Engineer: A helix-borne phenylalanine is the lone aromatic residue at this site on sulfurtransferase TusE, from an unclassified Bacteroidota organism. The binder is an antibody Fv.

The target sequence is MATIELGGKVFEIDGDGFLTDPAVWNDEVATLFAKADGIEEMNDKHWAIVRIIRNNFEEKGNAPMIRMICQETGLKLREIYELFPLGPARGACRVAGLPKPDGCV

The starting design is VH: EVQLVESGGGVVQPGGSLRLSCVASGFTFSSSAINWVRQAPGKGLEWVAFVNIAIDLKYYAESVRGRFTISRDDSKNTVFLQMDSLRPEDTAIYYCAKGDDSRRPPAMLPYFDHWGQGTLVTVSS VL: QSALTQPASVSGSPGQSITISCTGTSSDLERYDYVSWYRQHPGEAPKAIIFDVSKRPSGISNRFSGSKFGNTASLTISGLQAEDEADYYCAAGGPFREILFGGGTKVTVL

Predicted structure:
């Protein structure tokens, strides 16, 4: 779709900013996309959320329900928005390198 | 006074290249976002590309993917648009426009508060 | 993604109010929280007149107002004046969304 360049690297994204090829994703890519959201450094809670999302995607091919993220992390929805200002879908799922989710909250 | 001055337009054959310049003044360049927007003759506006200077985030529309590249010279408050593999449909007036500042999430907000006068690119045989 | 649809032209007499619509797809309603409007006189660069749906940049008359409902944004020009005769474009986007312009509306002051 479109192209973003950040950190000297070029990524193909859809018109909503989601990575079109999830296979190029890794931890470095996650930190670059987080920085584009204004998250200068990802903390342990950021990574916990991203790992849950990524693992669910790799196992089931979709994003997890927000309730699952909350249950596994012990975080409330408000705390997820504090960590990812663009929310679980446009924030956390995008940082996790998912294609645009239909059901990530 | 905020000013943006484009230059580098001209006539080129299909497959050719041009490099456009956008010289900025009257605002803090290092914290700004600069957009390229084009307008084909008698047609509407089309967003082309963007750079957030502070974090060096660049975004290219699908129509120009792989053909256009943004670079900059911060010492001269200048953004460049390198246009390669030009096609007749790239014929347009190319504007540079100042976007929202980078204090918000570095996003492609559709607010361009200042525009240059444009430079004409004509791609024809 | 569909382009943003605007009427090709709208006309009014001096002192009247006119409204220009800007309609996109309903698949991403958040785009329409970021709508901007631009006026372009012949031979000139566009000038921003509305951003974030309804906010006016400094120096823009309060005769210009914006609103939205669902996937439709509207620009209203009240107290129509001769200098309002121009082309008007909407634009929509938002964080990491491709910026889309409407096709433009020619406003004629009769």
């Amino acid at each position: 779709m479109a192209t973003i360049e950040l950190g000297g690297k070029v990524f193909e994204i859809d018109g909503d900013g989601f990575l079109t090829d999830p296979a190029v994703w890794n931890d470095e890519v996650a930190t670059l996309f987080a920085k584009a959201d204004g998250i200068e450094e990802m903390n342990d809670k950021h990574w916990a959320i991203v790992r849950i999302i990524r693992n669910n995607f790799e196992e089931k091919g979709n994003a997890p329900m927000i309730r699952m993220i909350c249950q596994e992390t012990g975080l409330k929805l408000r705390e997820i928005y504090e960590l990812f200002p663009l929310g679980p879908a446009r924030g956390a799922c995008r940082v996790a390198g998912l294609p645009k989710p239909d059901g990530c909250v | 006074e905020v000013q943006l001055v484009e230059s580098g337009g001209g006539v080129v054959q299909p497959g050719g290249s041009l490099r456009l310049s956008c010289v900025a003044s009257g605002f803090t360049f290092s914290s700004s976002a600069i957009n390229w927007v084009r307008q084909a003759p008698g047609k509407g506006l089309e967003w082309v590309a963007f750079v957030n200077i502070a974090i060096d985030l660049k975004y290219y529309a699908e129509s120009v993917r792989g053909r256009f590249t943004i670079s900059r010279d911060d010492s001269k408050n200048t953004v460049f648009l390198q246009m390669d593999s030009l096609r007749p449909e790239d014929t347009a007036i190319y504007y540079c426009a100042k976007g929202d500042d980078s204090r918000r999430p570095p996003a492609m907000l559709p607010y361009f508060d200042h525009w240059g006068q444009g430079t004409l690119v004509t791609v024809s045989s | 993604q569909s382009a943003l649809t605007q009427p090709a032209s709208v006309s009014g007499s001096p002192g009247q109010s006119i409204t220009i619509s800007c309609t996109g797809t309903s698949s991403d309603l958040e785009r329409y929280d970021y709508v901007s409007w631009y006026r372009q006189h012949p031979g000139e660069a566009p000038k921003a007149i509305i951003f974030d749906v309804s906010k006016r940049p400094s120096g823009i008359s309060n005769r210009f107002s914006g609103s939205k409902f669902g996937n439709t944004a509207s620009l209203t020009i009240s107290g129509l004046q001769a200098e309002d005769e121009a082309d008007y474009y909407c634009a929509a986007g938002g964080p990491f969304r491709e910026i889309l312009f409407g096709g433009g509306t020619k406003v004629t002051v009769l």

Analyst: All structures and binding outcomes here are computational estimates, not measurements. Numbering runs sequentially along each chain, without an antibody scheme. Each trial modifies the best design so far, the reference, and is compared with it.

Engineer: Heavy-chain Leu57, in CDR-H2, rests against Ile4 and Leu6 on a target strand. Does the p.Leu57Phe variant retain less affinity than the starting design?

Analyst: No, it is predicted to hold more, and becomes the reference. The ring keeps those partners and probably covers their hydrophobic surface more fully. Heavy-chain Asp56 also gains a backbone hydrogen bond with target Gly7.

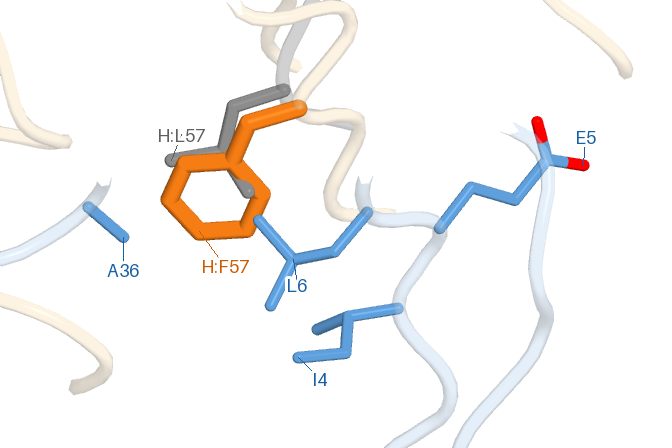
Heavy-chain p.Leu57Phe is shown with the old side chain gray, the new one orange, and target Ile4, Glu5, Leu6 and Ala36 blue. Each close-up shows one of several predicted models, with close polar atoms joined by dashes; the text counts only contacts that most of the models share.

Engineer: Light-chain Phe96, in CDR-L3, nestles among target Ile4, Gly17, Phe33, Ala36 and Arg94. How does binding shift, if at all, with p.Phe96Asp?

Analyst: It shifts sharply downward in the prediction, and no reliable bound arrangement emerges. A small, charged carboxylate probably suits this largely nonpolar pocket poorly, even with an arginine nearby.

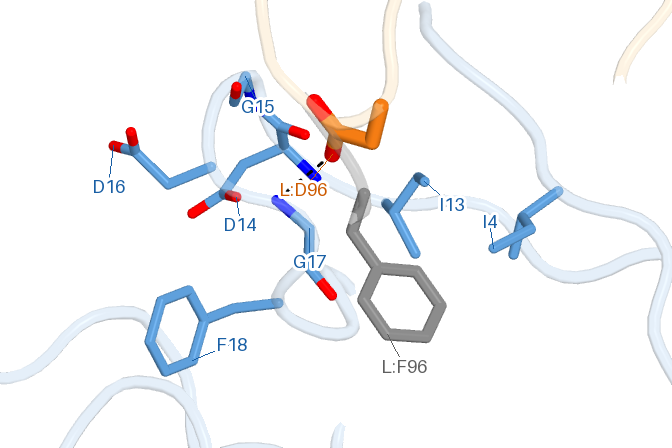
Light-chain p.Phe96Asp is shown with target residues including Ile4, Asp16 and Gly17.

Engineer: Would the antibody bind better or worse after light-chain p.Phe96Lys, in that same pocket?

Analyst: Much worse, the predictions suggest. Its placement is again uncertain. Lysine has a hydrocarbon stem, but burying its charged tip is likely costly.

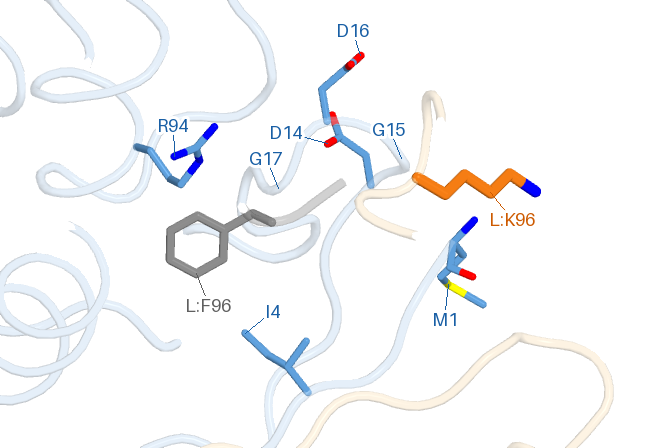
Light-chain p.Phe96Lys is overlaid on the earlier pose, near target Ile4, Gly17 and Arg94.

Engineer: Heavy-chain Phe57 covers target Ile4 and Leu6. Does p.Phe57Tyr leave affinity intact?

Analyst: No, predicted affinity drops steeply. Tyrosine keeps those contacts and adds target Ala36, so the contacts don't explain the loss. Its hydroxyl may be shielded from water without finding a hydrogen-bond partner.

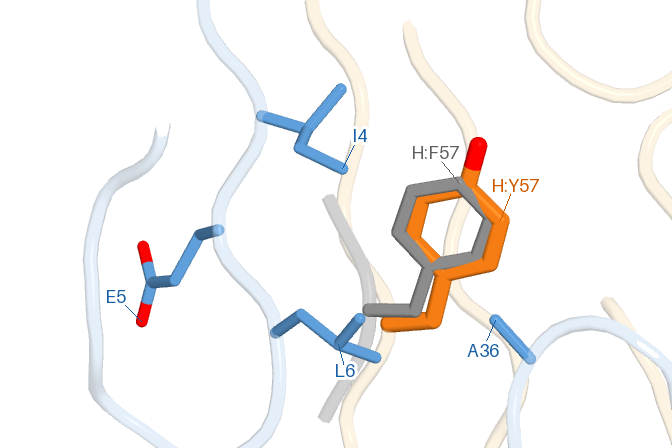
Heavy-chain p.Phe57Tyr appears beside target Ile4, Glu5, Leu6 and Ala36.

Engineer: Light-chain p.Phe96Gln puts a neutral amide where the ring meets target Phe33 and its neighbors. Does this variant retain less affinity?

Analyst: Yes, far less is predicted, with no dependable docking. Since glutamine is uncharged, losing the ring probably matters in itself.

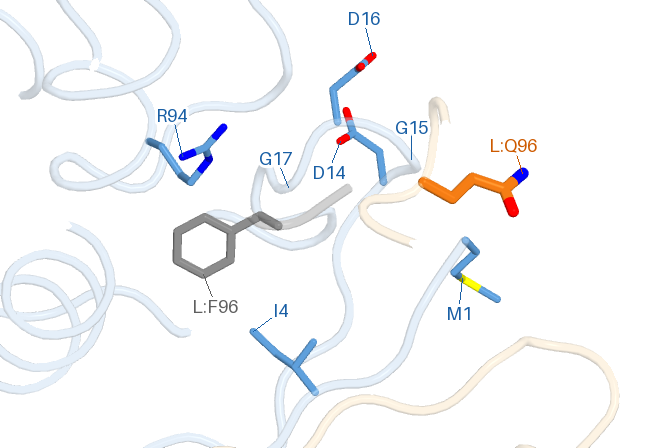
Light-chain p.Phe96Gln is overlaid on the earlier pose, near target Ile4, Gly17 and Arg94.

Engineer: Heavy-chain Ala107, in CDR-H3, grazes target Ala36, while light-chain Pro95, in CDR-L3, leans on target Leu86. How does binding shift with p.Ala107Gly/p.Pro95Val?

Analyst: Modelled binding shifts downward. Glycine makes no lasting contact, while valine still reaches target Leu86. Both swaps could loosen their loops, and neither can be blamed alone.

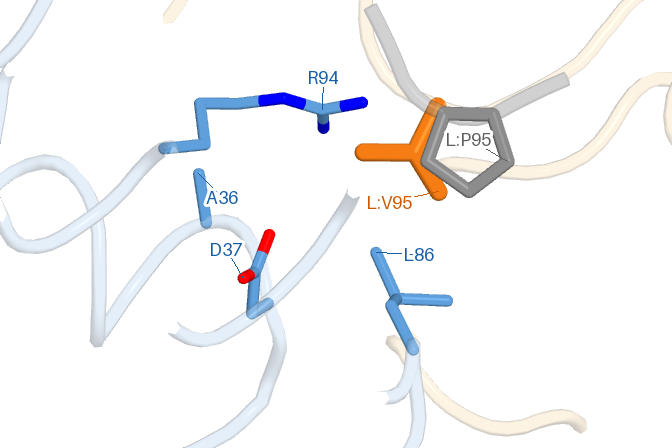
Light-chain p.Pro95Val is shown with target Ala36, Asp37, Leu86 and Arg94.

Engineer: Heavy-chain Leu109, in CDR-H3, has no consistent target partner, and light-chain Pro95 touches target Leu86. Would binding be better or worse after p.Leu109Thr/p.Pro95His?

Analyst: Better, by prediction, and both swaps enter the reference. Histidine keeps target Leu86 and hydrogen-bonds to target Asp37, while threonine stays unengaged. Heavy-chain Tyr60, in the framework, gains hydrogen bonds with target Thr3 and Glu5. A polar ring plausibly suits this mixed polar and hydrophobic patch, though the trial doesn't separate the swaps.

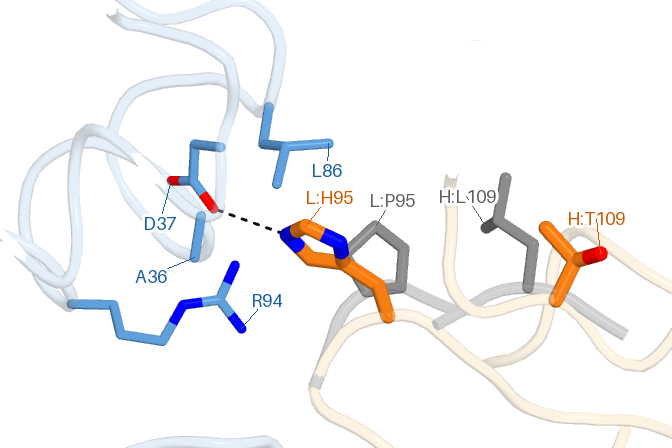
Heavy-chain p.Leu109Thr and light-chain p.Pro95His appear with target Ala36, Asp37, Leu86 and Arg94.

Engineer: Light-chain His95 now spans target Asp37 and Leu86. Does p.His95Val leave affinity intact?

Analyst: No, computed affinity falls a long way. Valine retains target Leu86, but its side chain cannot hydrogen-bond to Asp37. That suggests histidine supplies something a small hydrophobic residue cannot.

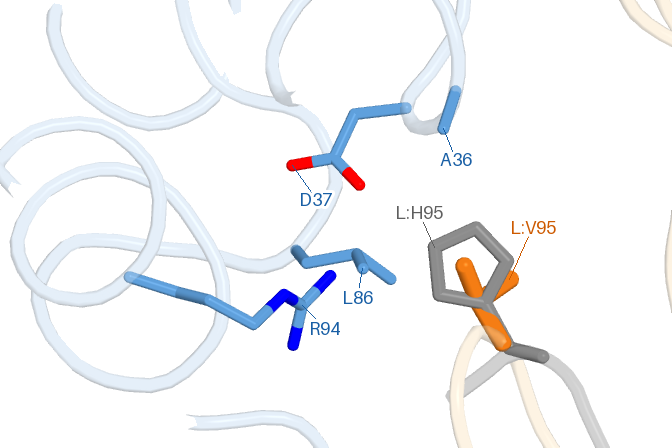
Light-chain p.His95Val appears beside target Ala36, Asp37, Leu86 and Arg94.

Engineer: Heavy-chain Pro105, in CDR-H3, lies against target Gly38. Does the p.Pro105Lys variant retain less affinity?

Analyst: No, it is expected to retain about the same, so the reference stands. Lysine only brushes target Asp37 and Gly38, without a salt bridge. Heavy-chain Ile55 gains contacts while heavy-chain Tyr59 and Tyr60 lose some, perhaps cancelling out.

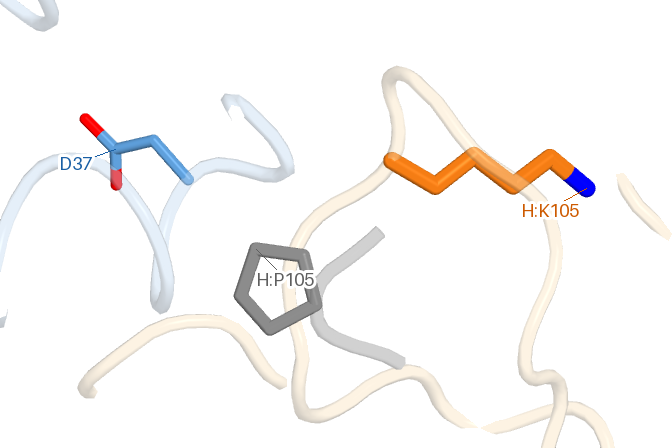
Heavy-chain p.Pro105Lys is shown near target Asp37, with the old binder overlaid on the new pose.

Engineer: Light-chain Arg97, in CDR-L3, lies against target Asp16 and forms a salt bridge with it, close to the like-charged target Arg90. How does binding shift with p.Arg97Lys?

Analyst: Downward, in the prediction. Lysine keeps the bridge and hydrogen-bonds to the backbone of target Gly15, but loses the packing against Asp16. Arginine's broad, flat tip may therefore matter alongside its charge.

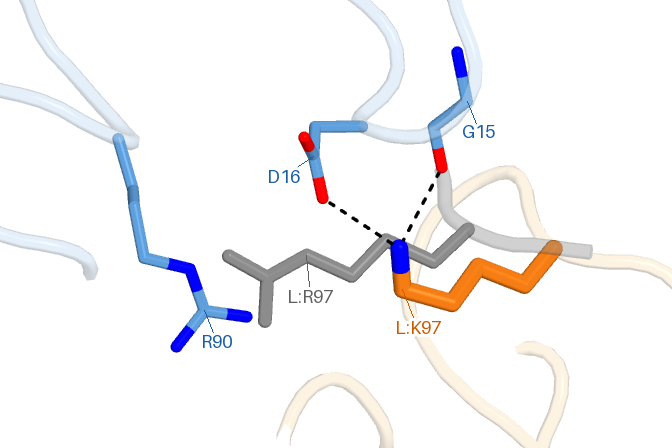
Light-chain p.Arg97Lys appears with target Gly15, Asp16 and Arg90.

Engineer: Heavy-chain Phe57 now touches target Ile4, Leu6 and Ala36. Would the antibody bind better or worse after the reversion p.Phe57Leu?

Analyst: Worse, as modelled. Leucine holds the strand but misses target Ala36, and light-chain Phe96 loses touch with target Phe33. The larger ring seems better at spanning strand and helix.

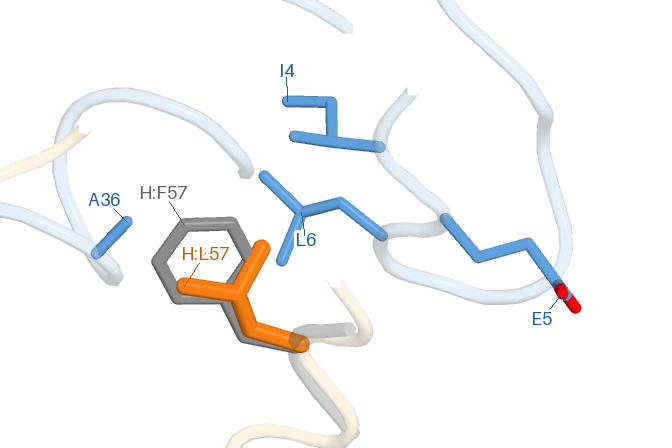
Heavy-chain p.Phe57Leu is shown with target Ile4, Glu5, Leu6 and Ala36.

Engineer: Heavy-chain Ile55, in CDR-H2, also meets target Ala36. Does p.Ile55Ala leave affinity intact?

Analyst: No, predicted affinity drops greatly. Alanine has no persistent hold on the target, and a new salt bridge from heavy-chain Asp56 to target Lys35 doesn't compensate. The position probably needs hydrophobic bulk to reach the helix.

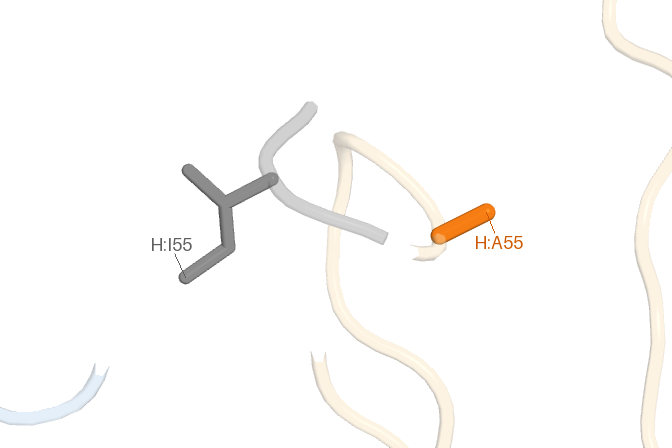
Heavy-chain p.Ile55Ala is shown with the old binder overlaid on the new pose and no target residue near enough to draw.

Engineer: In CDR-H2, heavy-chain Asp56 bonds backbone to backbone with target Gly7, and heavy-chain Phe57 covers target Ile4, Leu6 and Ala36. Does p.Asp56Gln/p.Phe57Tyr retain less affinity?

Analyst: Yes, much less is predicted, and the complex is too uncertain to read contacts from. Tyrosine is a plausible cause, given its earlier result alone, but glutamine's share is unknown.

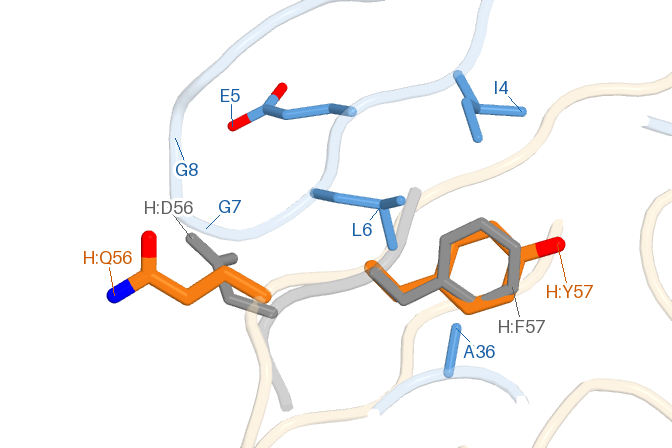
Heavy-chain p.Asp56Gln/p.Phe57Tyr appears with target residues including Ile4, Leu6, Gly7 and Ala36.

Engineer: Heavy-chain Gly99, at the base of CDR-H3, makes no regular contact with the target. How does binding shift with p.Gly99Glu?

Analyst: Predicted binding shifts upward, making this the reference. Glutamate doesn't engage the target either. Heavy-chain Ile55 gains target Leu6 and Lys35 and a backbone hydrogen bond with target Gly7, while heavy-chain Tyr60 loses its strand bonds. An indirect effect on loop shape is possible, but the contacts don't settle it.

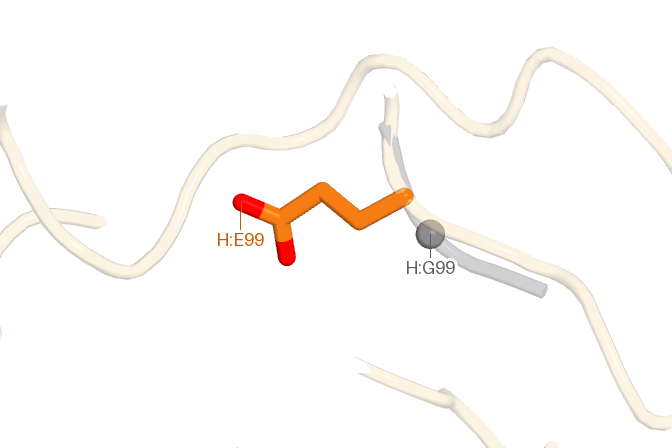
Heavy-chain p.Gly99Glu is shown with no target residue near enough to draw.

Engineer: Light-chain Phe96 still sits among target Ile4, Gly17, Phe33, Ala36 and Arg94. Would binding be better or worse after p.Phe96Leu?

Analyst: Far worse, computationally, with no convincing placement on the target. Hydrophobicity alone seems insufficient, and the pocket probably needs the ring's size and flat shape.

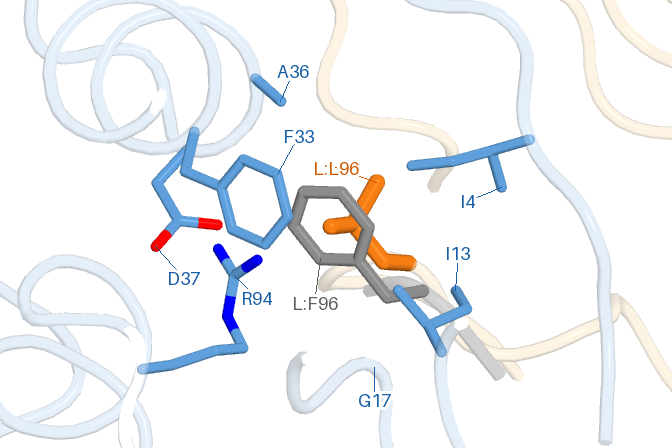
Light-chain p.Phe96Leu appears among target residues including Ile4, Gly17, Phe33, Ala36 and Arg94.

Engineer: In this reference, heavy-chain Phe57 still meets target Ile4, Leu6 and Ala36. Does p.Phe57Tyr leave affinity intact here?

Analyst: No, modelled affinity drops. Tyrosine keeps the same partners, but heavy-chain Ile55 loses target Leu6 and Gly7. The hydroxyl again seems unwelcome on this nonpolar surface.

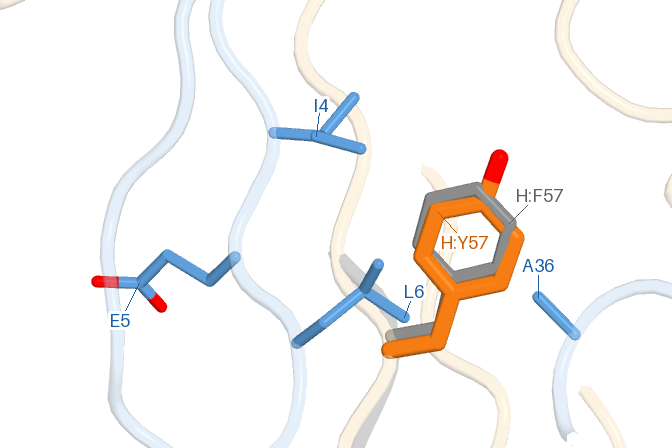
Heavy-chain p.Phe57Tyr is shown with target Ile4, Glu5, Leu6 and Ala36.

Engineer: Light-chain His95 now hydrogen-bonds to target Asp37, Arg90 and Arg94 and touches Leu86. Light-chain Arg97 lies against target Asp16 and Arg90. Does p.His95Val/p.Arg97Lys retain less affinity?

Analyst: Yes, far less, by prediction. Valine touches only target Ala36, and lysine keeps only the salt bridge to target Asp16. Each swap is unfavorable alone in an earlier trial, so lost hydrogen bonds and lost packing probably both contribute.

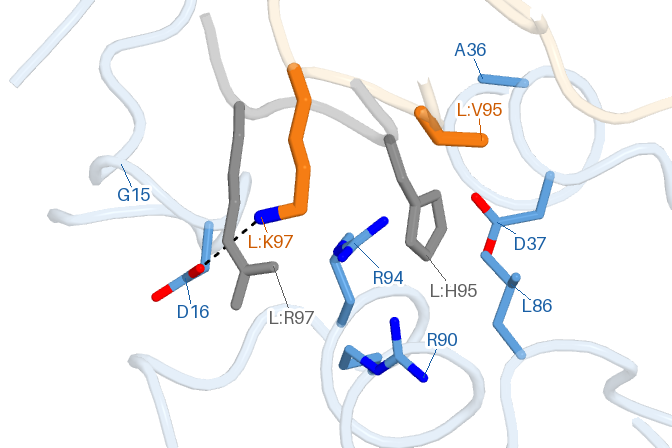
Light-chain p.His95Val/p.Arg97Lys appears with target residues including Asp16, Asp37, Leu86, Arg90 and Arg94.

Engineer: Heavy-chain Tyr59, in CDR-H2, covers target Ala2, Ile4 and Ile13, while heavy-chain Pro105 now meets target Asp37, Pro85 and Leu86. How does binding shift with p.Tyr59Ser/p.Pro105Tyr?

Analyst: Steeply downward, as computed, and no trustworthy complex emerges. Serine may leave the strands uncovered, or the new tyrosine may crowd CDR-H3, but these effects can't be separated.

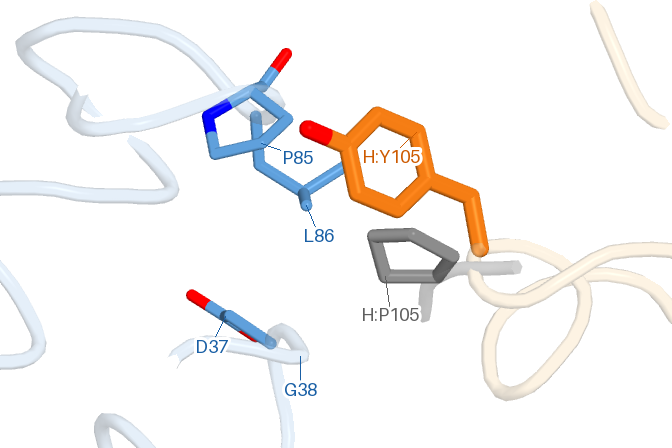
Heavy-chain p.Pro105Tyr is overlaid on the earlier pose, near target Asp37, Gly38, Pro85 and Leu86.

Engineer: Which design comes out best overall?

Analyst: The one carrying heavy-chain p.Leu57Phe/p.Gly99Glu/p.Leu109Thr and light-chain p.Pro95His, which is predicted to bind far better than the start.

Its sequence is VH: EVQLVESGGGVVQPGGSLRLSCVASGFTFSSSAINWVRQAPGKGLEWVAFVNIAIDFKYYAESVRGRFTISRDDSKNTVFLQMDSLRPEDTAIYYCAKEDDSRRPPAMTPYFDHWGQGTLVTVSS VL: QSALTQPASVSGSPGQSITISCTGTSSDLERYDYVSWYRQHPGEAPKAIIFDVSKRPSGISNRFSGSKFGNTASLTISGLQAEDEADYYCAAGGHFREILFGGGTKVTVL

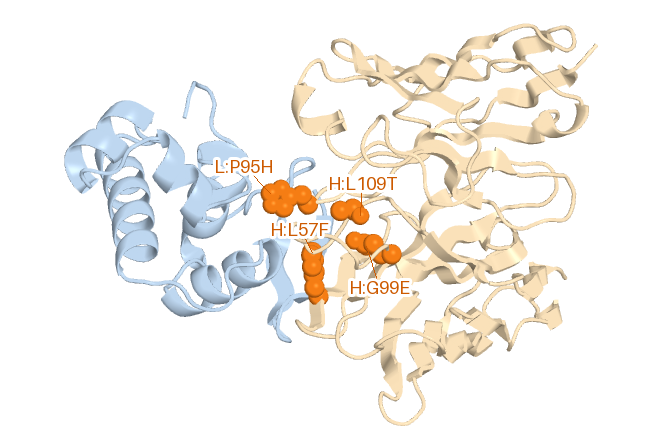
The whole final complex shows the target pale blue, the binder pale orange, and side chains that differ from the start as orange spheres.

Engineer: What does this target want from a binder?

Analyst: The predictions favor a hydrophobic center with a polar rim. At the center, light-chain Phe96 fills the pocket by target Phe33, heavy-chain Phe57 spans target Ile4, Leu6 and Ala36, and bulky heavy-chain Ile55 reaches the helix. The CDR-H2 backbone pairs with target Glu5 and Gly7.

At the rim, they favor light-chain His95 for hydrogen bonding around target Asp37, and light-chain Arg97 against target Asp16. Heavy-chain Glu99 appears to help indirectly. Heavy-chain Tyr59, Ala107 and Thr109 are reasonable to keep, though their individual contributions are unresolved, and heavy-chain position 105 tolerates lysine in the one setting tried.

They argue against charged, amide or leucine replacements for light-chain Phe96, tyrosine or leucine at heavy-chain 57, and trimming heavy-chain Ile55. Valine at light-chain 95 and lysine at light-chain 97 are also disfavored. On this surface, even a conservative swap can cost predicted affinity.